Researcher: The target is a response regulatory domain-containing protein from candidate-phyla bacteria. The site spans helices, strand residues and loops toward its C-terminal end, and the binder is a nanobody.

Target: MSKKVLIIDDDIDFLTAYGTLFRSKGCQVHTAINTTEGRSEIDSFAPDLIVLDVMMERADEGFEFAQQLLDEKIRIPVIITSSIARAGQELFDLDIPNVRAVMQKPVDFAELINMAEKIFAGQKS

Starting nanobody: EVQLVESGGGLVQAGESLRLSCAASGSLADASQEGWYRQPPGKQREGVAAIRIGGVEIYAESVKGRFAISKANAKNTVYLQMNSLRPEDTAVYYCKVMLDRKAYWGQGTQVTVSS

The predicted pose of the binder on its target:
């Protein structure tokens, strides 16, 4: 597929796993180990989707980064992944529209691909 | 300014179904989220089901496979189909819409599930 995916996670194993998964579906994939690198990749790579890990137990860092992008008028869809139990409830109160899903790690690969495909379908070019 | 009115609540027995409706006084076409929340007796309000921008549906784990959210944009109405109801689903159910980064809430409708 011609879609571009940026994966931001400090764990190289997740970068590799998600990268392999999305490349197997025909996506072009770039990775970043932190939000500073990720912010730079957004400018240079111009992704269609961001898969963003949360570094803190309360998932604040990933949500803060997504809010920063919205404040900068960057509307790229974001899927957040989190180790924190009950992360899905945070999505119900989240006023950051570009965050389309919050998934608990370890993420089911079929669920992740299904969500990404729904997001890509909404991006008709 | 949007006003939201919920309907369809009531008393049912475990295993039965209910369908909630939330009628909006204005267009929901530009809403970033439409959803259903519930407040069980003596507990904090929690999210149940929502449609986010792009048509992505999210569900609380406790209701996945049993509840289905939908909307009819032509009627400015959001629905919650609740199947296989359990006593734990007893709560006041609220409709919420996020429009222009502002939350609008309905007054709530009581759902009581008896064993």
């Amino acid at each position: 597929m011609s879609k571009k995916v940026l994966i931001i996670d400090d764990d190289i194993d997740f970068l590799t796993a998600y990268g392999t998964l999305f490349r197997s579906k025909g996506c072009q994939v770039h990775t970043a180990i932190n939000t500073t690198e990720g912010r730079s990749e957004i400018d240079s790579f111009a992704p269609d989707l961001i898969v963003l890990d949360v570094m803190m137990e309360r998932a604040d860092e990933g949500f803060e980064f997504a809010q920063q992008l919205l404040d900068e008028k960057i509307r790229i869809p974001v899927i957040i992944t989190s180790s924190i139990a009950r992360a899905g409830q945070e999505l119900f109160d989240l006023d950051i529209p570009n965050v389309r899903a919050v998934m608990q790690k370890p993420v089911d690969f079929a669920e992740l691909i299904n969500m990404a495909e729904k997001i890509f379908a909404g991006q008709k070019s | 300014e949007v006003q939201l009115v919920e309907s369809g609540g009531g008393l049912v027995q475990a295993g039965e179904s209910l369908r909630l409706s939330c009628a909006a006084s204005g267009s929901l076409a530009d809403a970033s989220q439409e959803g259903w929340y519930r407040q069980p007796p003596g507990k904090q309000r929690e999210g149940v089901a929502a449609i986010r921008i792009g048509g992505v549906e999210i569900y609380a784990e406790s209701v996945k496979g049993r509840f289905a959210i939908s909307k009819a944009n032509a009627k400015n109405t959001v629905y919650l189909q609740m199947n296989s109801l359990r006593p734990e689903d007893t709560a006041v159910y609220y409709c919420k819409v996020m429009l222009d980064r502002k939350a609008y809430w309905g007054q709530g409708t009581q759902v009581t599930v008896s064993s």

Modeller: Structures and binding outcomes here are all computed, not measured. Numbering is sequential along each chain, with no antibody scheme. Each step modifies the parent sequence, the best design so far.

Researcher: The starting nanobody has no reliable pose, so its contacts are unknown. Could swapping its Arg52 to Ser in CDR2 and Lys96 to Phe in CDR3 boost binding?

Modeller: No, predicted binding falls. There is still no dependable pose to explain why.

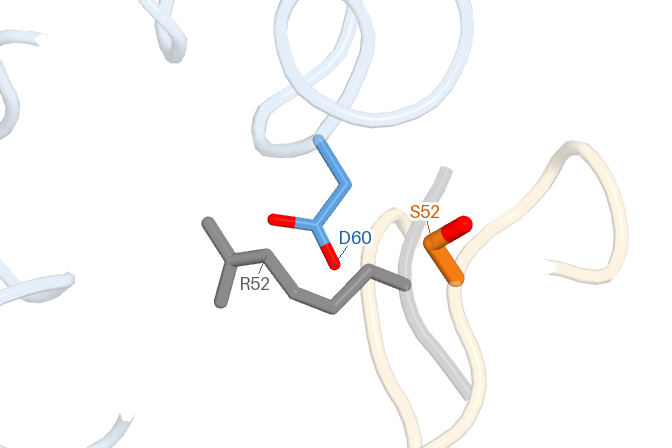
Arg52 to Ser near target Asp60, with the old side chain gray, the new one orange and target residues blue. Each close-up shows one of several predicted models, with close polar atoms joined by dashes; the text goes by what most predictions agree on, which may be fewer bonds.

Researcher: What happens to binding with Arg52 to Gly alone?

Modeller: It is predicted to deteriorate, again without a settled pose. The starting design stays.

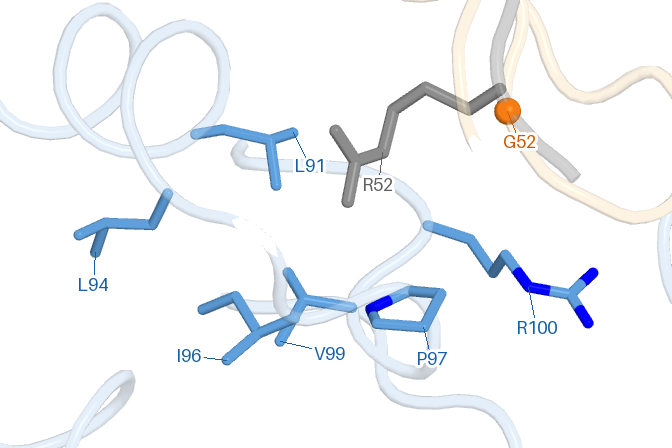
Arg52 to Gly, with target Leu91, Ile96 and Arg100.

Researcher: Do Ile53 to Arg, Gly54 to Glu and Gly55 to Asp, together in CDR2, tighten or loosen the modelled complex?

Modeller: They tighten it greatly, and this becomes the parent sequence. A defined pose appears, with Arg53 resting against target Arg100. Glu54 forms a salt bridge to that arginine and lies against target Lys118 and Ile119, while Asp55 grazes Lys118. Acidic side chains plausibly suit this basic patch, though no single swap can take the credit.

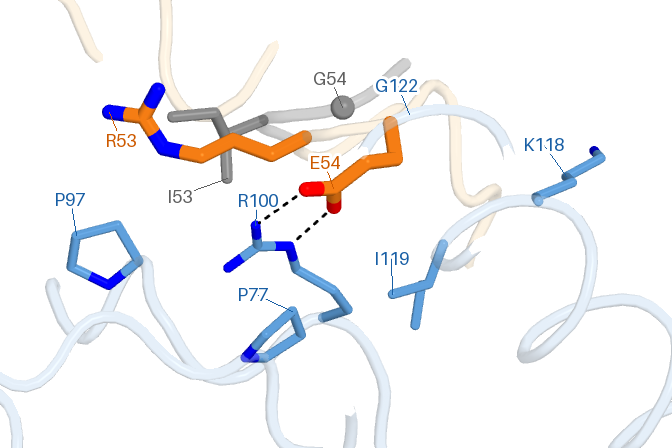
Gly54 to Glu and Ile53 to Arg, with target Arg100, Lys118 and Ile119.

Researcher: Binder Val56 sits against target Arg100, Met115 and Ile119. True or false: Val56 to His leaves binding about equal?

Modeller: False; predicted binding is worse. His56 meets target Ala101 and Met115, while binder Arg52 loses target Arg100 and binder Ile58 loses Ala101. A polar ring may fit this largely greasy spot less well than valine.

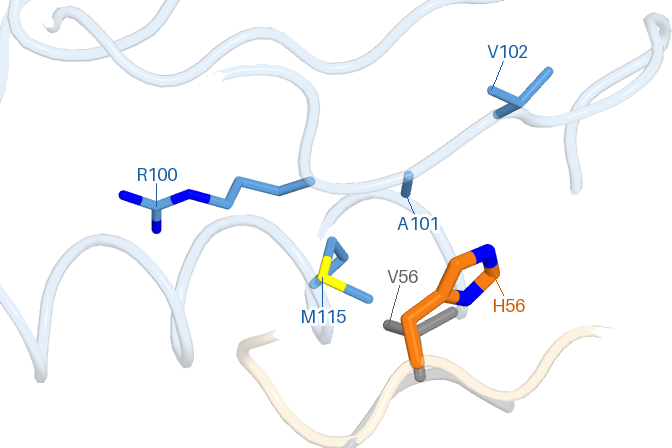
Val56 to His, with target Arg100, Ala101 and Met115.

Researcher: Binder Arg52 lies against target Leu91 and Arg100 and hydrogen-bonds to the backbone of Ile96, Val99 and Arg100. Asp55 only brushes target Lys118. Does Arg52 to Glu with Asp55 to Thr gain or lose affinity?

Modeller: It loses a great deal of predicted affinity, and the pose becomes uncertain. Glutamate's side chain cannot donate hydrogen bonds to backbone carbonyls, a likely cause, although the other swap may contribute.

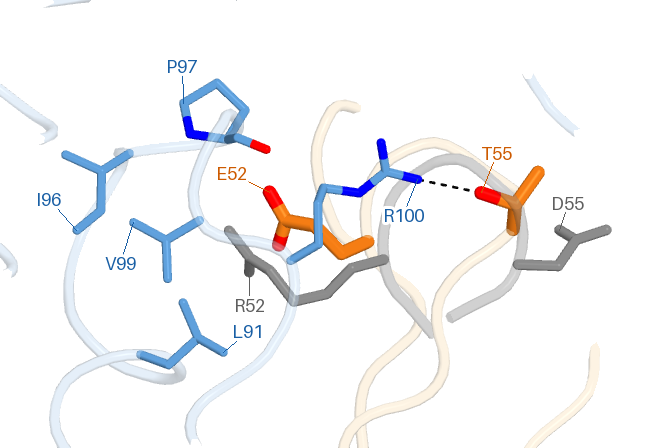
Arg52 to Glu and Asp55 to Thr, with target Ile96, Val99 and Arg100.

Researcher: Could Arg52 to Tyr boost binding alongside Glu54 to Gly, at the position that pairs with target Arg100?

Modeller: No, predicted binding drops sharply, with no reliable placement. The pair presumably gives up both the backbone bonds and the salt bridge.

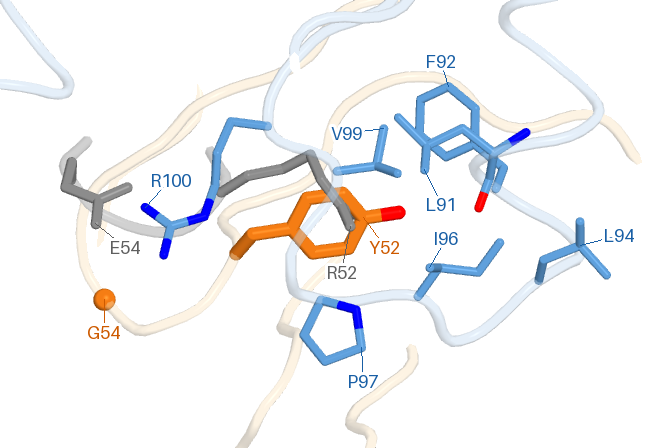
Arg52 to Tyr and Glu54 to Gly, with target Leu91, Val99 and Arg100.

Researcher: What happens with Arg52 to Asp, Glu54 to Pro and Val56 to Asn? All three current residues touch target Arg100.

Modeller: Modelled binding deteriorates badly, and no clear pose remains. Lost hydrogen bonds, a proline-constrained loop and reduced hydrophobic contact could each play a part.

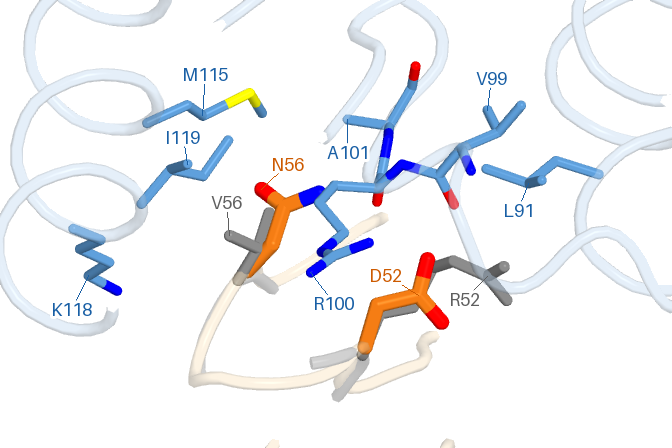
Arg52 to Asp and Val56 to Asn, overlaid on the parent's pose, with target Arg100, Met115 and Ile119.

Researcher: At those same positions, do Arg52 to Lys, Glu54 to Arg and Val56 to Met tighten or loosen the complex?

Modeller: They loosen the modelled complex, and the pose shifts. Lys52 bonds to the backbone of target Leu91 and Leu94, Met56 touches target Arg100, and Arg54 brings a like charge close to that arginine. Repulsion may help outweigh the gains, which include a salt bridge from binder Arg53 to target Asp95.

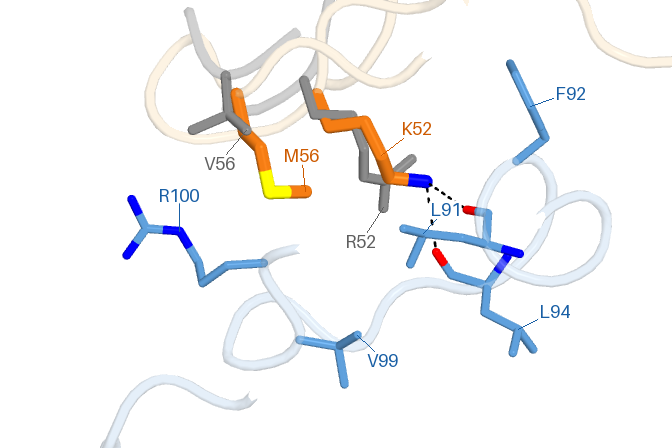
Arg52 to Lys and Val56 to Met, with target Leu91, Leu94 and Arg100.

Researcher: Ser32 in CDR1 just reaches target Pro97. True or false: Ser32 to Arg, with the backbone-binding Arg52 changed to Phe, binds about as well as the parent sequence?

Modeller: False; it is predicted to bind far worse, with no trustworthy pose. Phenylalanine cannot supply arginine's hydrogen bonds, though this step doesn't separate the two swaps.

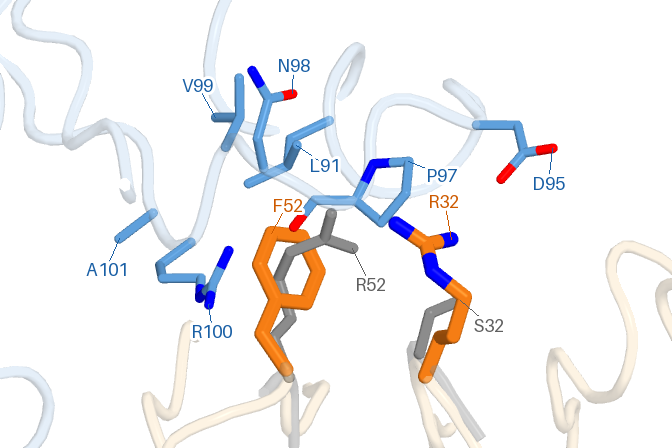
Arg52 to Phe and Ser32 to Arg, overlaid on the parent's pose, with target Pro97 and Arg100.

Researcher: Binder Ile58 nestles against target Leu91, Phe92 and Ala101. Does Ile58 to Leu gain or lose affinity?

Modeller: It loses predicted affinity. Leucine keeps Leu91 and Phe92 but misses Ala101, and binder Arg52 loses its bond to the backbone of target Arg100. Side-chain branching seems to matter here.

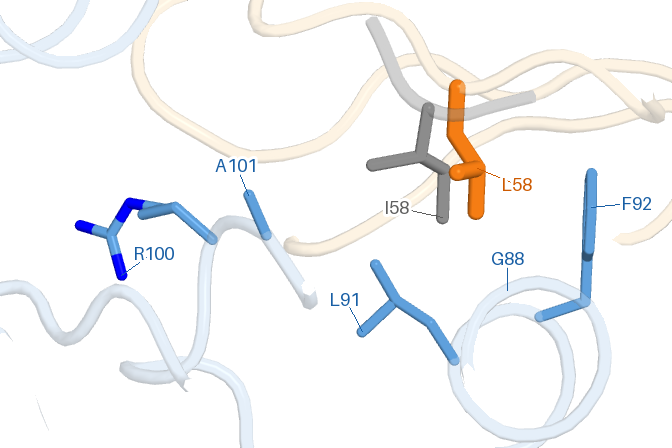
Ile58 to Leu, with target Leu91, Phe92 and Ala101.

Researcher: Binder Gln33 skims target Leu91 and Phe92, and Val56 contacts target Arg100, Met115 and Ile119. Could Gln33 to Met with Val56 to Phe boost binding?

Modeller: No, binding is expected to weaken. Met33 grazes Phe92 and Phe56 keeps valine's partners. Binder Glu46 gains a salt bridge to target Arg86, but binder Arg52 loses target Leu91 and its backbone bonds to Val99 and Arg100. The added bulk may displace CDR2.

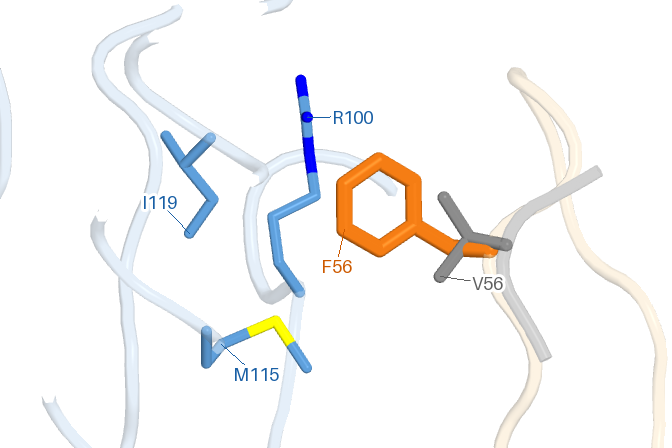
Val56 to Phe, with target Arg100, Met115 and Ile119.

Researcher: What happens with Ile58 to Arg, at the contact with target Leu91, Phe92 and Ala101?

Modeller: Predicted binding deteriorates severely, and the nanobody has no clear placement. Burying a long, charged side chain in that hydrophobic patch is probably costly.

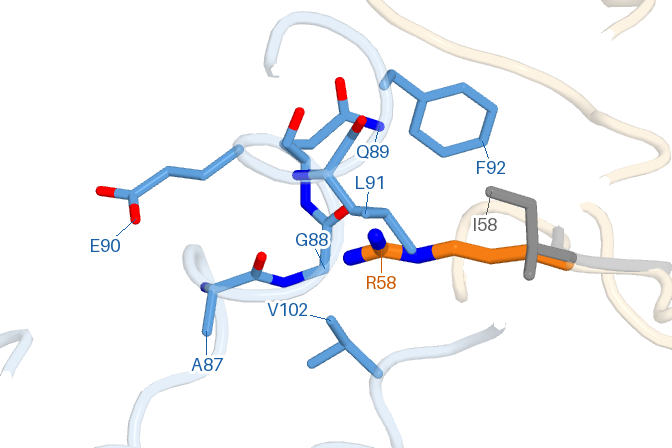
Ile58 to Arg, overlaid on the parent's pose, with target Leu91 and Phe92.

Researcher: Binder Ala50 sits against target Phe92. Does Ala50 to Ile tighten or loosen the complex?

Modeller: It loosens the modelled complex greatly, leaving the pose unresolved. There may be room for little more than a methyl group beside that ring.

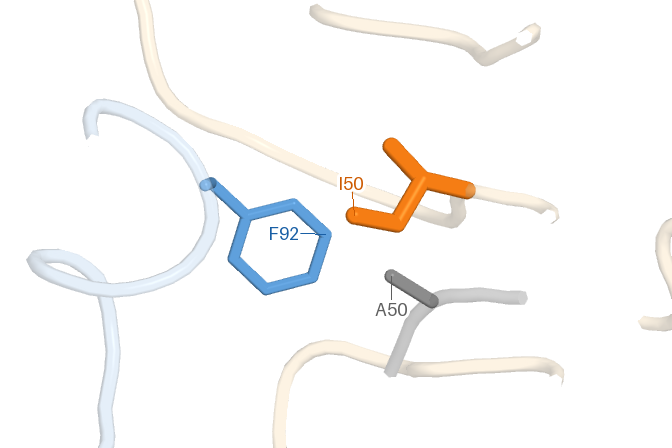
Ala50 to Ile, with target Phe92.

Researcher: Ala29 in CDR1 and Asp100 in CDR3 make no consistent target contact. True or false: Ala29 to Arg with Asp100 to Asn leaves binding about equal?

Modeller: False; predicted binding is better, and both swaps join the parent sequence. Neither new residue holds a steady contact, so contacts don't explain the gain.

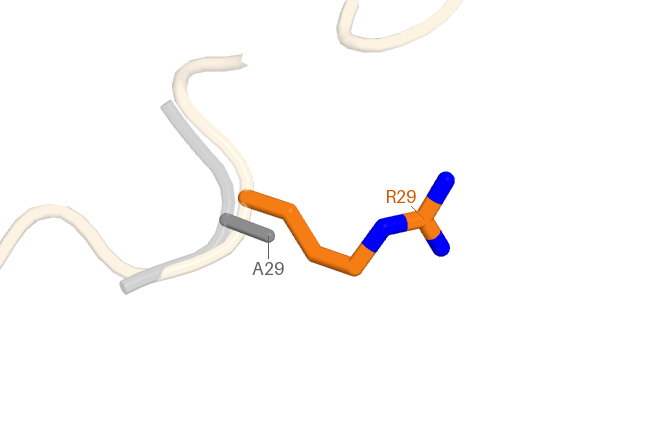
Ala29 to Arg, with no target residue near enough to draw.

Researcher: Arg101 in CDR3 forms a salt bridge with target Asp95. Does Arg101 to Gln gain or lose affinity?

Modeller: It loses heavily in the prediction, and no reliable pose survives. Neutral glutamine cannot replace the charge pair, which suggests that this bridge anchors CDR3. Arg101 stays.

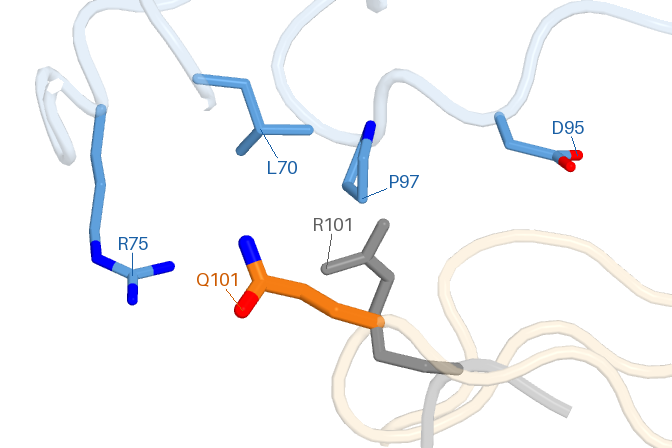
Arg101 to Gln, with target Asp95 and Pro97.

Researcher: Binder Met98 also lies against target Asp95. Could Met98 to Arg boost binding?

Modeller: Yes, predicted binding improves, and the swap enters the parent sequence. Arg98 keeps that contact and adds a salt bridge to Asp95. It likely offers methionine's reach with a complementary charge.

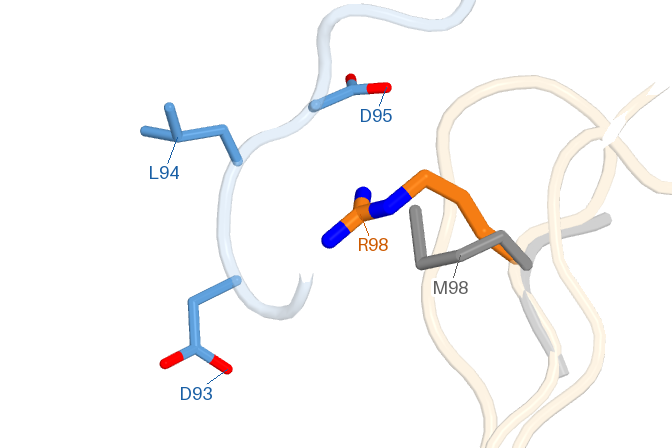
Met98 to Arg, with target Asp93, Leu94 and Asp95.

Researcher: Binder Arg52 still bonds to the backbone of target Ile96, Val99 and Arg100. What happens with Arg52 to Tyr alone?

Modeller: Computed binding deteriorates steeply, and the pose is no longer dependable. This swap is damaging even with binder Glu54 present, probably because tyrosine cannot reproduce arginine's several hydrogen bonds.

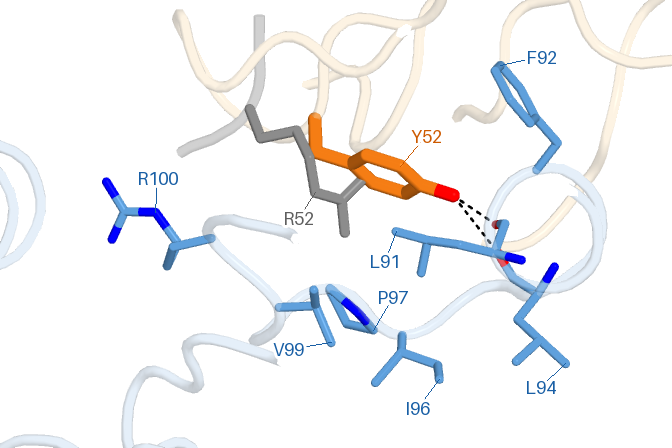
Arg52 to Tyr, with target Ile96, Val99 and Arg100.

Researcher: Which design comes out best overall?

Modeller: The one carrying Ala29 to Arg, Ile53 to Arg, Gly54 to Glu, Gly55 to Asp, Met98 to Arg and Asp100 to Asn. It is predicted to bind far better than the start, with a confidently modelled interface.

Its sequence: EVQLVESGGGLVQAGESLRLSCAASGSLRDASQEGWYRQPPGKQREGVAAIRREDVEIYAESVKGRFAISKANAKNTVYLQMNSLRPEDTAVYYCKVRLNRKAYWGQGTQVTVSS

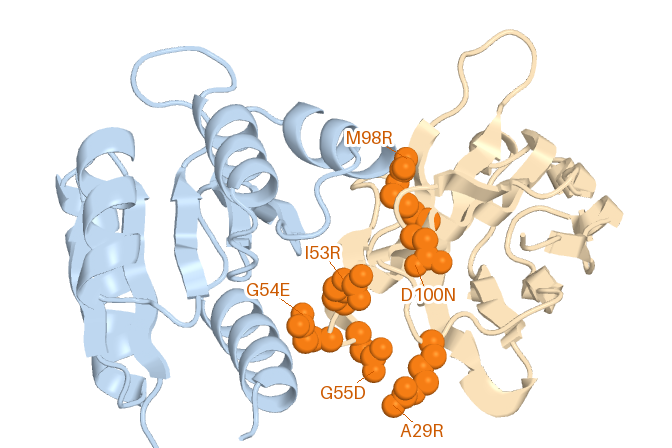
The whole final complex, with the target pale blue, the binder pale orange and side chains that differ from the start as orange spheres.

Researcher: What does this target want from a binder?

Modeller: The predictions favor arginine at binder position 52, bonding to the backbone of target Ile96, Val99 and Arg100. They also favor complementary charges: binder Arg98 and Arg101 at target Asp95, and Glu54 at target Arg100, flanked by Arg53 and Asp55.

The hydrophobic contacts appear to need a close fit: small Ala50 against target Phe92, Val56 against target Met115 and Ile119, and Ile58 against target Leu91, Phe92 and Ala101. The framework contributes too, with Tyr37 on target Phe92, Gly47 on target Gln89 and Lys64 on target Glu111, though no step tests these.

The predictions argue against replacing binder Arg52, neutralizing Arg101, enlarging position 50 or changing the branching or charge at 58. Larger residues at 56 and a positive charge at 54 also look unfavorable, though much of that evidence comes from combined swaps.